The starting design was a 125-residue nanobody set against a multiubiquitin domain-containing protein from Prolixibacteraceae. Every structure and effect on binding described here was computed, not measured.

Target sequence: MENLNKKDHENHGKDTKKILIEGTLYEWGEEKISFAQVITFRYGSYDPSKTYSVSYEDGPKDNREGILKAGQSVYIKNKMIFHATGGYKS

Starting nanobody: QVQLQESGGGLVQAGGSLRLSCAASGRTFGILAMGWFRQAPGKEREFVAAILLLDGTTKYVDSVKGRFTISRDNSKNTVYLEMNSLKPEDTAVYYCGASRVYSSKFYLEEYYDYWGQGTQVTVSS

Residues are numbered sequentially along each chain, without an antibody numbering scheme. The binder's CDR3 lay along a target strand and the following loop. Its Y102 formed backbone hydrogen bonds with target E27 and G29 and rested against W28 and F41. Binder V101 met target E27, and binder S103 and S104 hydrogen-bonded to target E30. Further along, binder E110 touched target H12, while binder Y111 and D113 met target K14, the latter through a salt bridge. In CDR1, F29 and L32 sat against target T24 and Y26 respectively, and L54 of CDR2 reached F41 in a target helix.

## Variant 1: G30N and A33G

Together, G30N and A33G left the binder with a much tighter predicted grip. Neither CDR1 position had a lasting target contact before or after. However, binder L54 gained packing against target W28 and Q37, while binder Y102 left target F41. This suggested an indirect effect through loop shape, which could not be assigned to either mutation. Both were carried forward.

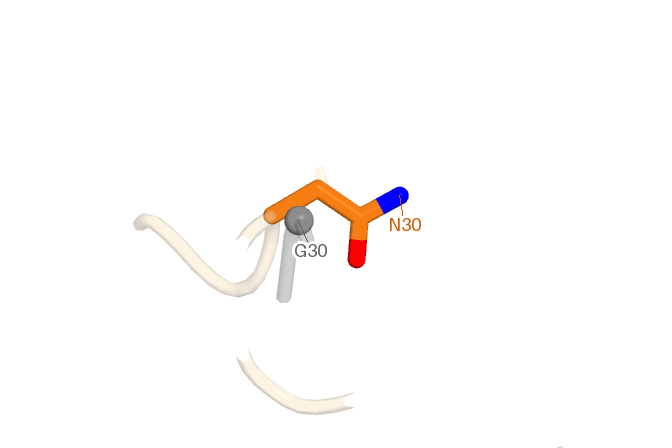
G30N, with the old side chain gray and the new one orange; target residues, blue in close-ups, were too distant to draw here. Throughout, dashed lines are the polar contacts of just the one model drawn; a bond that most other predictions lack is treated as absent in the text.

## Variant 2: I31L and K105R

With I31L and K105R present, the binder's hold was predicted to loosen. Position 31 in CDR1 made no stable contact either way. In the running best, K105 of CDR3 formed a salt bridge with target D15, which arginine lost despite keeping the charge. That loss may have contributed, and the pair was dropped.

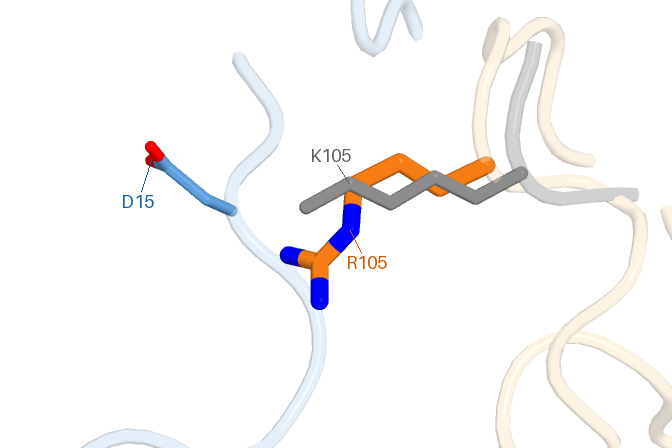
K105R beside target D15.

## Variant 3: R100S and Y111R

For R100S and Y111R, the prediction was weaker binding than the running best. In CDR3, serine only grazed target E27, as R100 had, while R111 replaced faint contacts to target H12 and D15 with a salt bridge to D15. Binder Y102 regained target F41, but binder F29 lost target T24 and binder L54 lost target W28 and Q37. The lost packing apparently outweighed the gains, and neither mutation was kept.

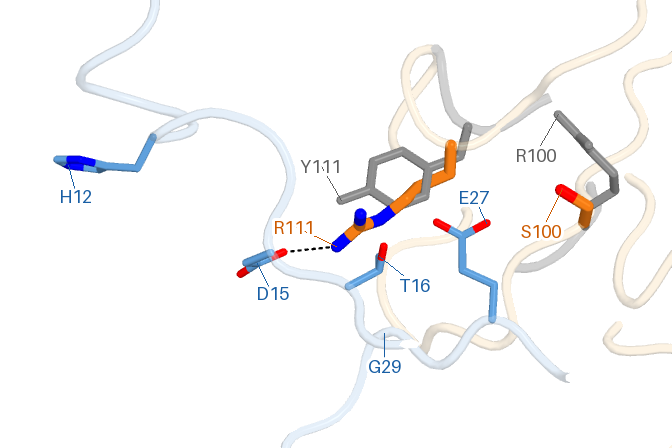
Y111R and R100S with target H12, D15, T16, E27 and G29.

## Variant 4: R100K and S104P

R100K and S104P left predicted binding far weaker and were discarded. Binder R100 had skimmed target E27, and binder S104 had hydrogen-bonded to target E30 through both backbone and side chain. Proline lacks an amide hydrogen and a hydroxyl, making it a plausible cause, but the variant could not be placed reliably enough to read its contacts.

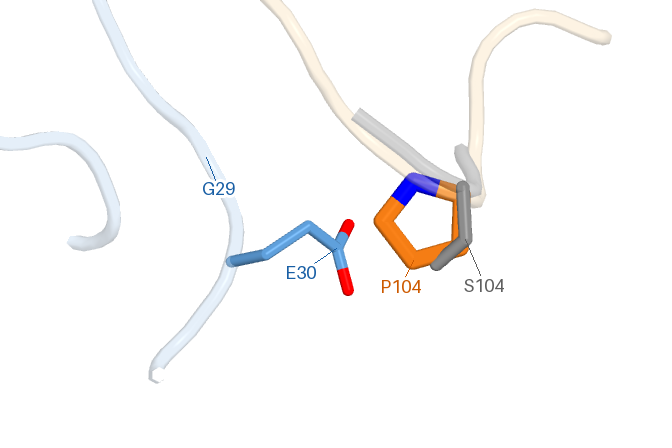
S104P laid onto the earlier design's pose, near target G29 and E30.

## Variant 5: I31L and T57I

Once I31L and T57I were present, the computed hold tightened greatly. Neither position, in CDR1 and CDR2 respectively, engaged the target steadily before or after. New hydrogen bonds appeared elsewhere, from binder D55 to target Q37 and from binder framework residue K76 to the backbone of target G44. The mutations may have adjusted how the loops sat, though their separate roles were unresolved. Both joined G30N and A33G in the running best.

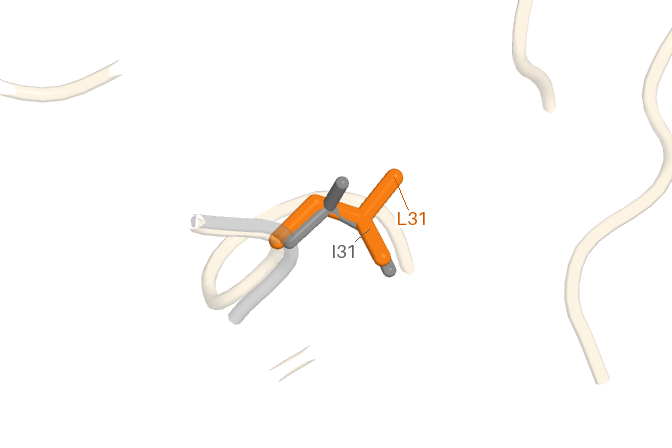
I31L, with the old binder laid onto the new pose and no target residue near enough to draw.

## Variant 6: F29I and Y111A

As for F29I and Y111A, modelled binding was much looser. The binder's F29 ring had rested on target T24, a contact the smaller isoleucine did not maintain. Position 111 had no settled partner in either design. Binder V101 picked up target T16, but binder D55 lost its bond to target Q37. The two losses offered a possible explanation, and the running best stood.

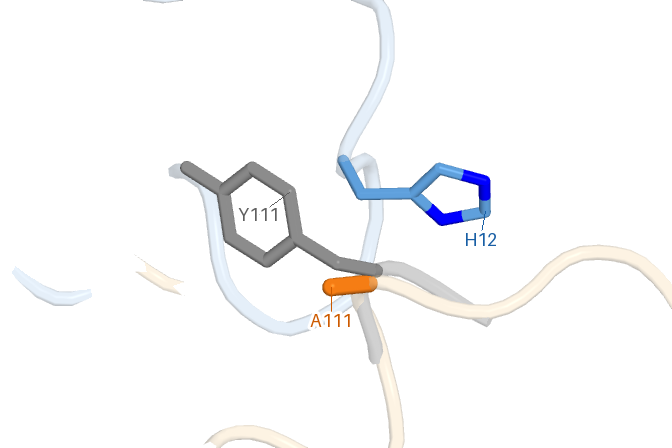
Y111A near target H12, with the old binder laid onto the new pose.

## Variant 7: S103Y and Y114W

S103Y and Y114W made the expected binding much weaker. Binder S103 had only brushed target G29 and E30, whereas tyrosine pressed against G29; position 114 remained without a regular contact. The binder shifted and its F29 left target T24, perhaps because the larger ring at 103 needed room. The pair was set aside.

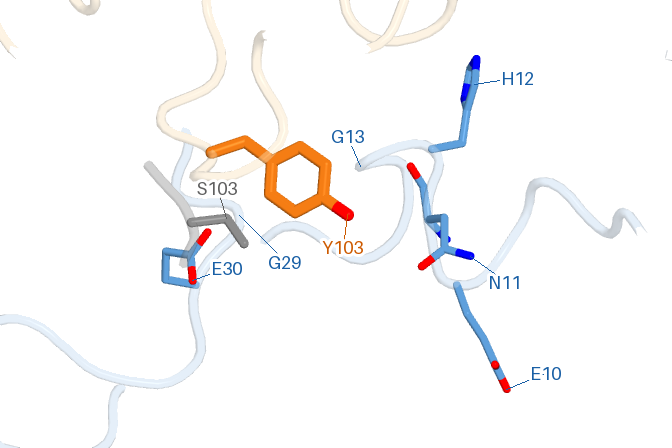
S103Y among target E10 to G13, G29 and E30.

## Variant 8: L32Y and D113N

With L32Y and D113N in place, the predicted hold loosened sharply, and neither was retained. Binder L32 had nestled against target Y26 and F41, while binder D113 no longer had a steady partner. Tyrosine may have been too bulky or polar for that aromatic patch, but no dependable pose emerged to show this.

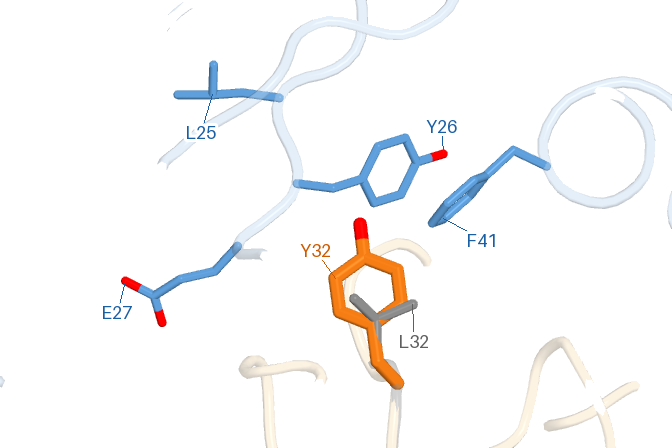
L32Y laid onto the earlier design's pose, with target L25, Y26, E27 and F41.

## Variant 9: L32V and R100H

For L32V and R100H, computed binding fell far below the running best. Valine still touched target Y26 and F41, and histidine grazed target E27 as arginine had. The visible loss was at binder L54, which parted from target W28 and Q37. A shorter side chain at 32 might have altered that packing, although R100H could also have been responsible. Both were dropped.

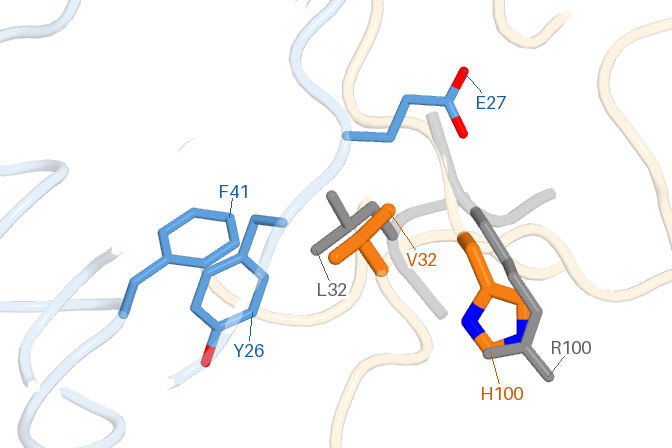
L32V and R100H with target Y26, E27 and F41.

## Variant 10: L32Y and D113S

L32Y and D113S left the modelled grip much weaker. Tyrosine kept target Y26 but lost F41, and position 113 stayed unengaged. The binder shifted, bringing its V101, Y102 and S103 against target T16, F41 and G29 respectively, while its F29, N30 and L54 lost target T24, Y26 and W28. Extra CDR3 packing seemingly could not replace that of the other loops, and the running best was unchanged.

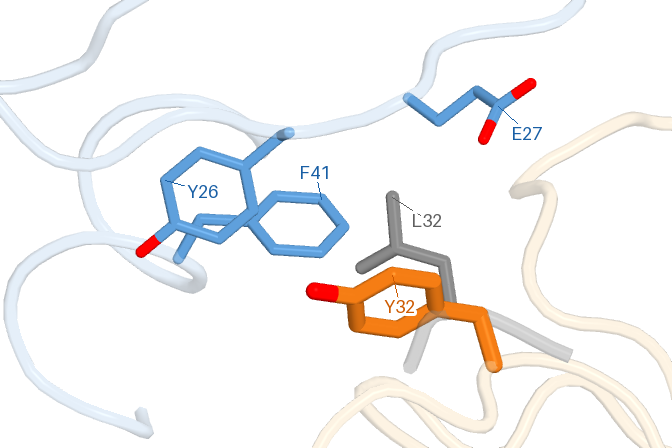
L32Y beside target Y26, E27 and F41.

## Variant 11: L32Y and R100Y

When L32Y came with R100Y, the hold was predicted to slacken greatly, and the pair was discarded. Without a reliable placement, it was unclear what became of the leucine's packing against target Y26 and F41 or the arginine's light touch on target E27. L32Y had now fared badly with three different partners, which implicated it without isolating it.

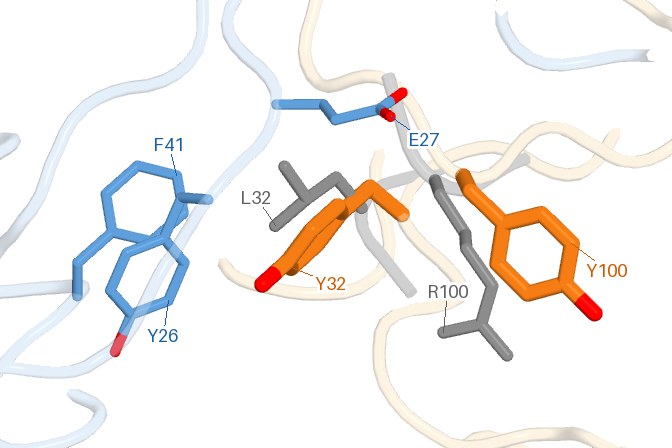
L32Y and R100Y with target Y26, E27 and F41.

## Variant 12: R100Q and Y111I

In the case of R100Q and Y111I, predicted binding was far looser. Glutamine skimmed target E27 much as arginine had, and isoleucine added only a faint contact with target H12. The contacts did not explain the decline. Neither mutation went forward.

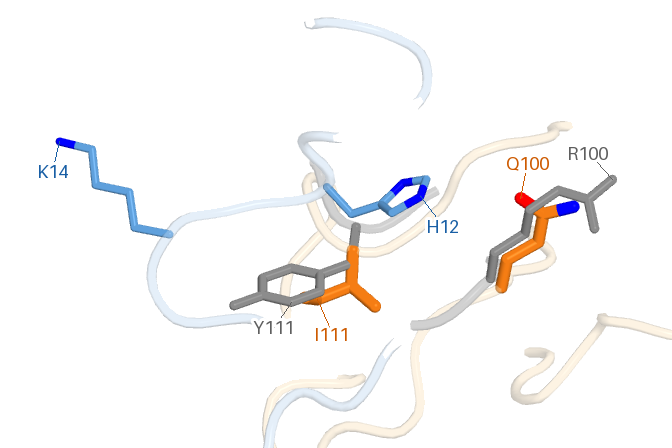
Y111I and R100Q with target H12 and K14.

## Variant 13: N30K and E110G

N30K and E110G lowered the expected affinity by a wide margin. In the running best, binder N30 lay against target Y26; lysine instead hydrogen-bonded to the backbone of target L25. Position 110, previously unengaged, brushed target H12 and K14 as glycine. Binder V101 gained target T16, but binder F29, L32 and L54 lost target T24, Y26 and W28 respectively. The new bond appeared a poor exchange for that packing, and both mutations were dropped.

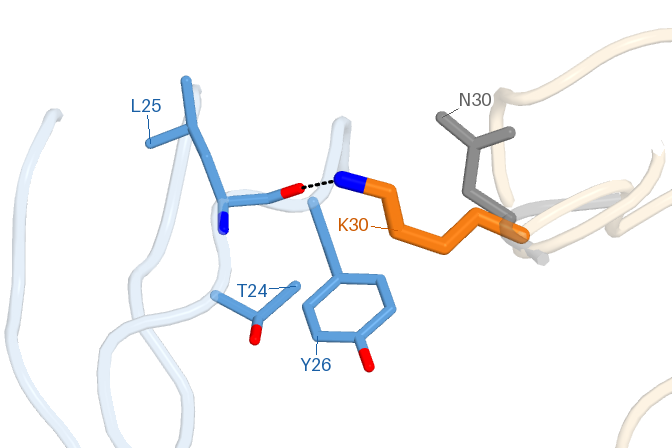
N30K beside target T24, L25 and Y26.

## Variant 14: S104Y and D113T

With S104Y and D113T present, the predicted hold stayed about the same. Tyrosine preserved the backbone hydrogen bond to target E30 and replaced serine's side-chain bond with packing, while position 113 remained without a partner. Binder F29 lost target T24 and binder K76 lost target G44, with no evident net cost. The backbone bond may therefore have mattered more than the serine hydroxyl. The running best was retained.

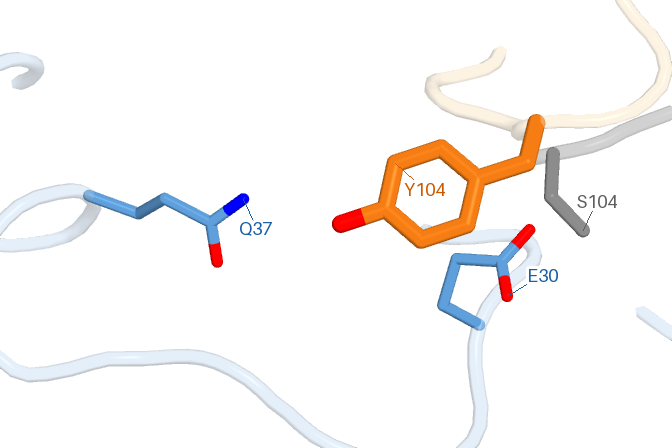
S104Y with target E30 and Q37.

## Variant 15: L32F and S104A

For L32F and S104A, the prediction was much weaker binding, with no trustworthy pose. Phenylalanine may have crowded target Y26 and F41 where leucine had fitted. Alanine removed the hydroxyl that bonded to target E30, though it could still offer a backbone bond. Suspicion thus leaned toward L32F, without proof, and neither was kept.

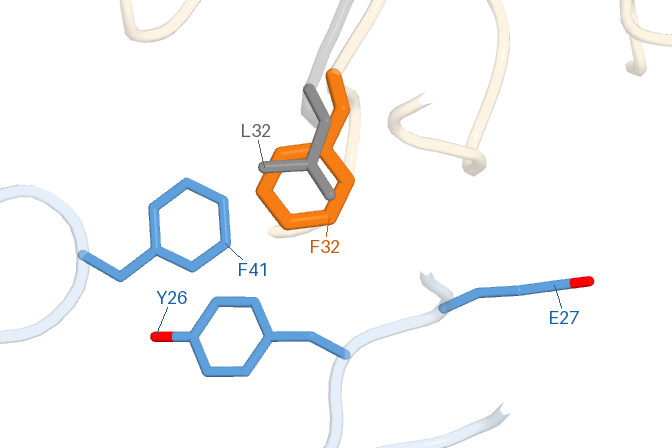
L32F beside target Y26, E27 and F41.

## Variant 16: L54T and S103Y

L54T and S103Y left the computed grip far looser and were set aside. Binder L54 had spanned target W28, Q37, T40 and F41, whereas the smaller, more polar threonine reached only F41. Binder Y103 again pressed on target G29, which serine had merely brushed. The pose moved, and binder F29, N30 and D55 lost target T24, Y26 and Q37 respectively. Either mutation could have contributed.

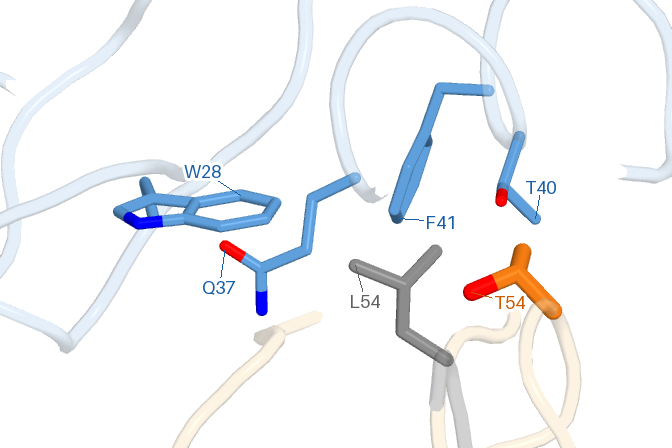
L54T with target W28, Q37, T40 and F41.

## The resulting design

The best design overall was variant 5, carrying G30N, I31L, A33G and T57I. Its interface was confidently modelled, and it was predicted to bind far more tightly than the start.

Final nanobody: QVQLQESGGGLVQAGGSLRLSCAASGRTFNLLGMGWFRQAPGKEREFVAAILLLDGITKYVDSVKGRFTISRDNSKNTVYLEMNSLKPEDTAVYYCGASRVYSSKFYLEEYYDYWGQGTQVTVSS

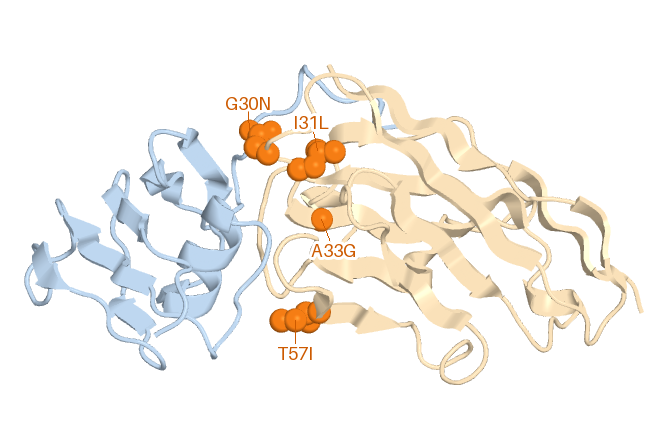
The whole final complex, with the target pale blue, the binder pale orange and side chains that differ from the start as orange spheres.

The predictions favored medium-sized aliphatic side chains against the target's aromatic surface: binder L32 on target Y26 and F41, and binder L54 across target W28, Q37, T40 and F41. Around these, binder F29 and N30 packed against target T24 and Y26, and the binder's polar D55 and K76 bonded to target Q37 and G44, although the F29 and K76 contacts were dispensable in one variant. CDR3 supplied packing from V101 to target E27 and backbone hydrogen bonds from Y102 to target E27 and G29. Binder position 104 accommodated serine or tyrosine, both keeping the backbone bond to target E30.

Because mutations came in pairs, the cautions remained inferences. The predictions disfavored aromatic rings or valine at binder position 32, threonine at 54, tyrosine at 103 and proline at 104, as well as every variant replacing R100, despite its slight contact. New salt bridges or hydrogen bonds did not pay when central packing was lost. The favored changes lay at positions with no steady target contact beforehand, and they preserved both leucines while drawing CDR2 into fuller contact with the target helix.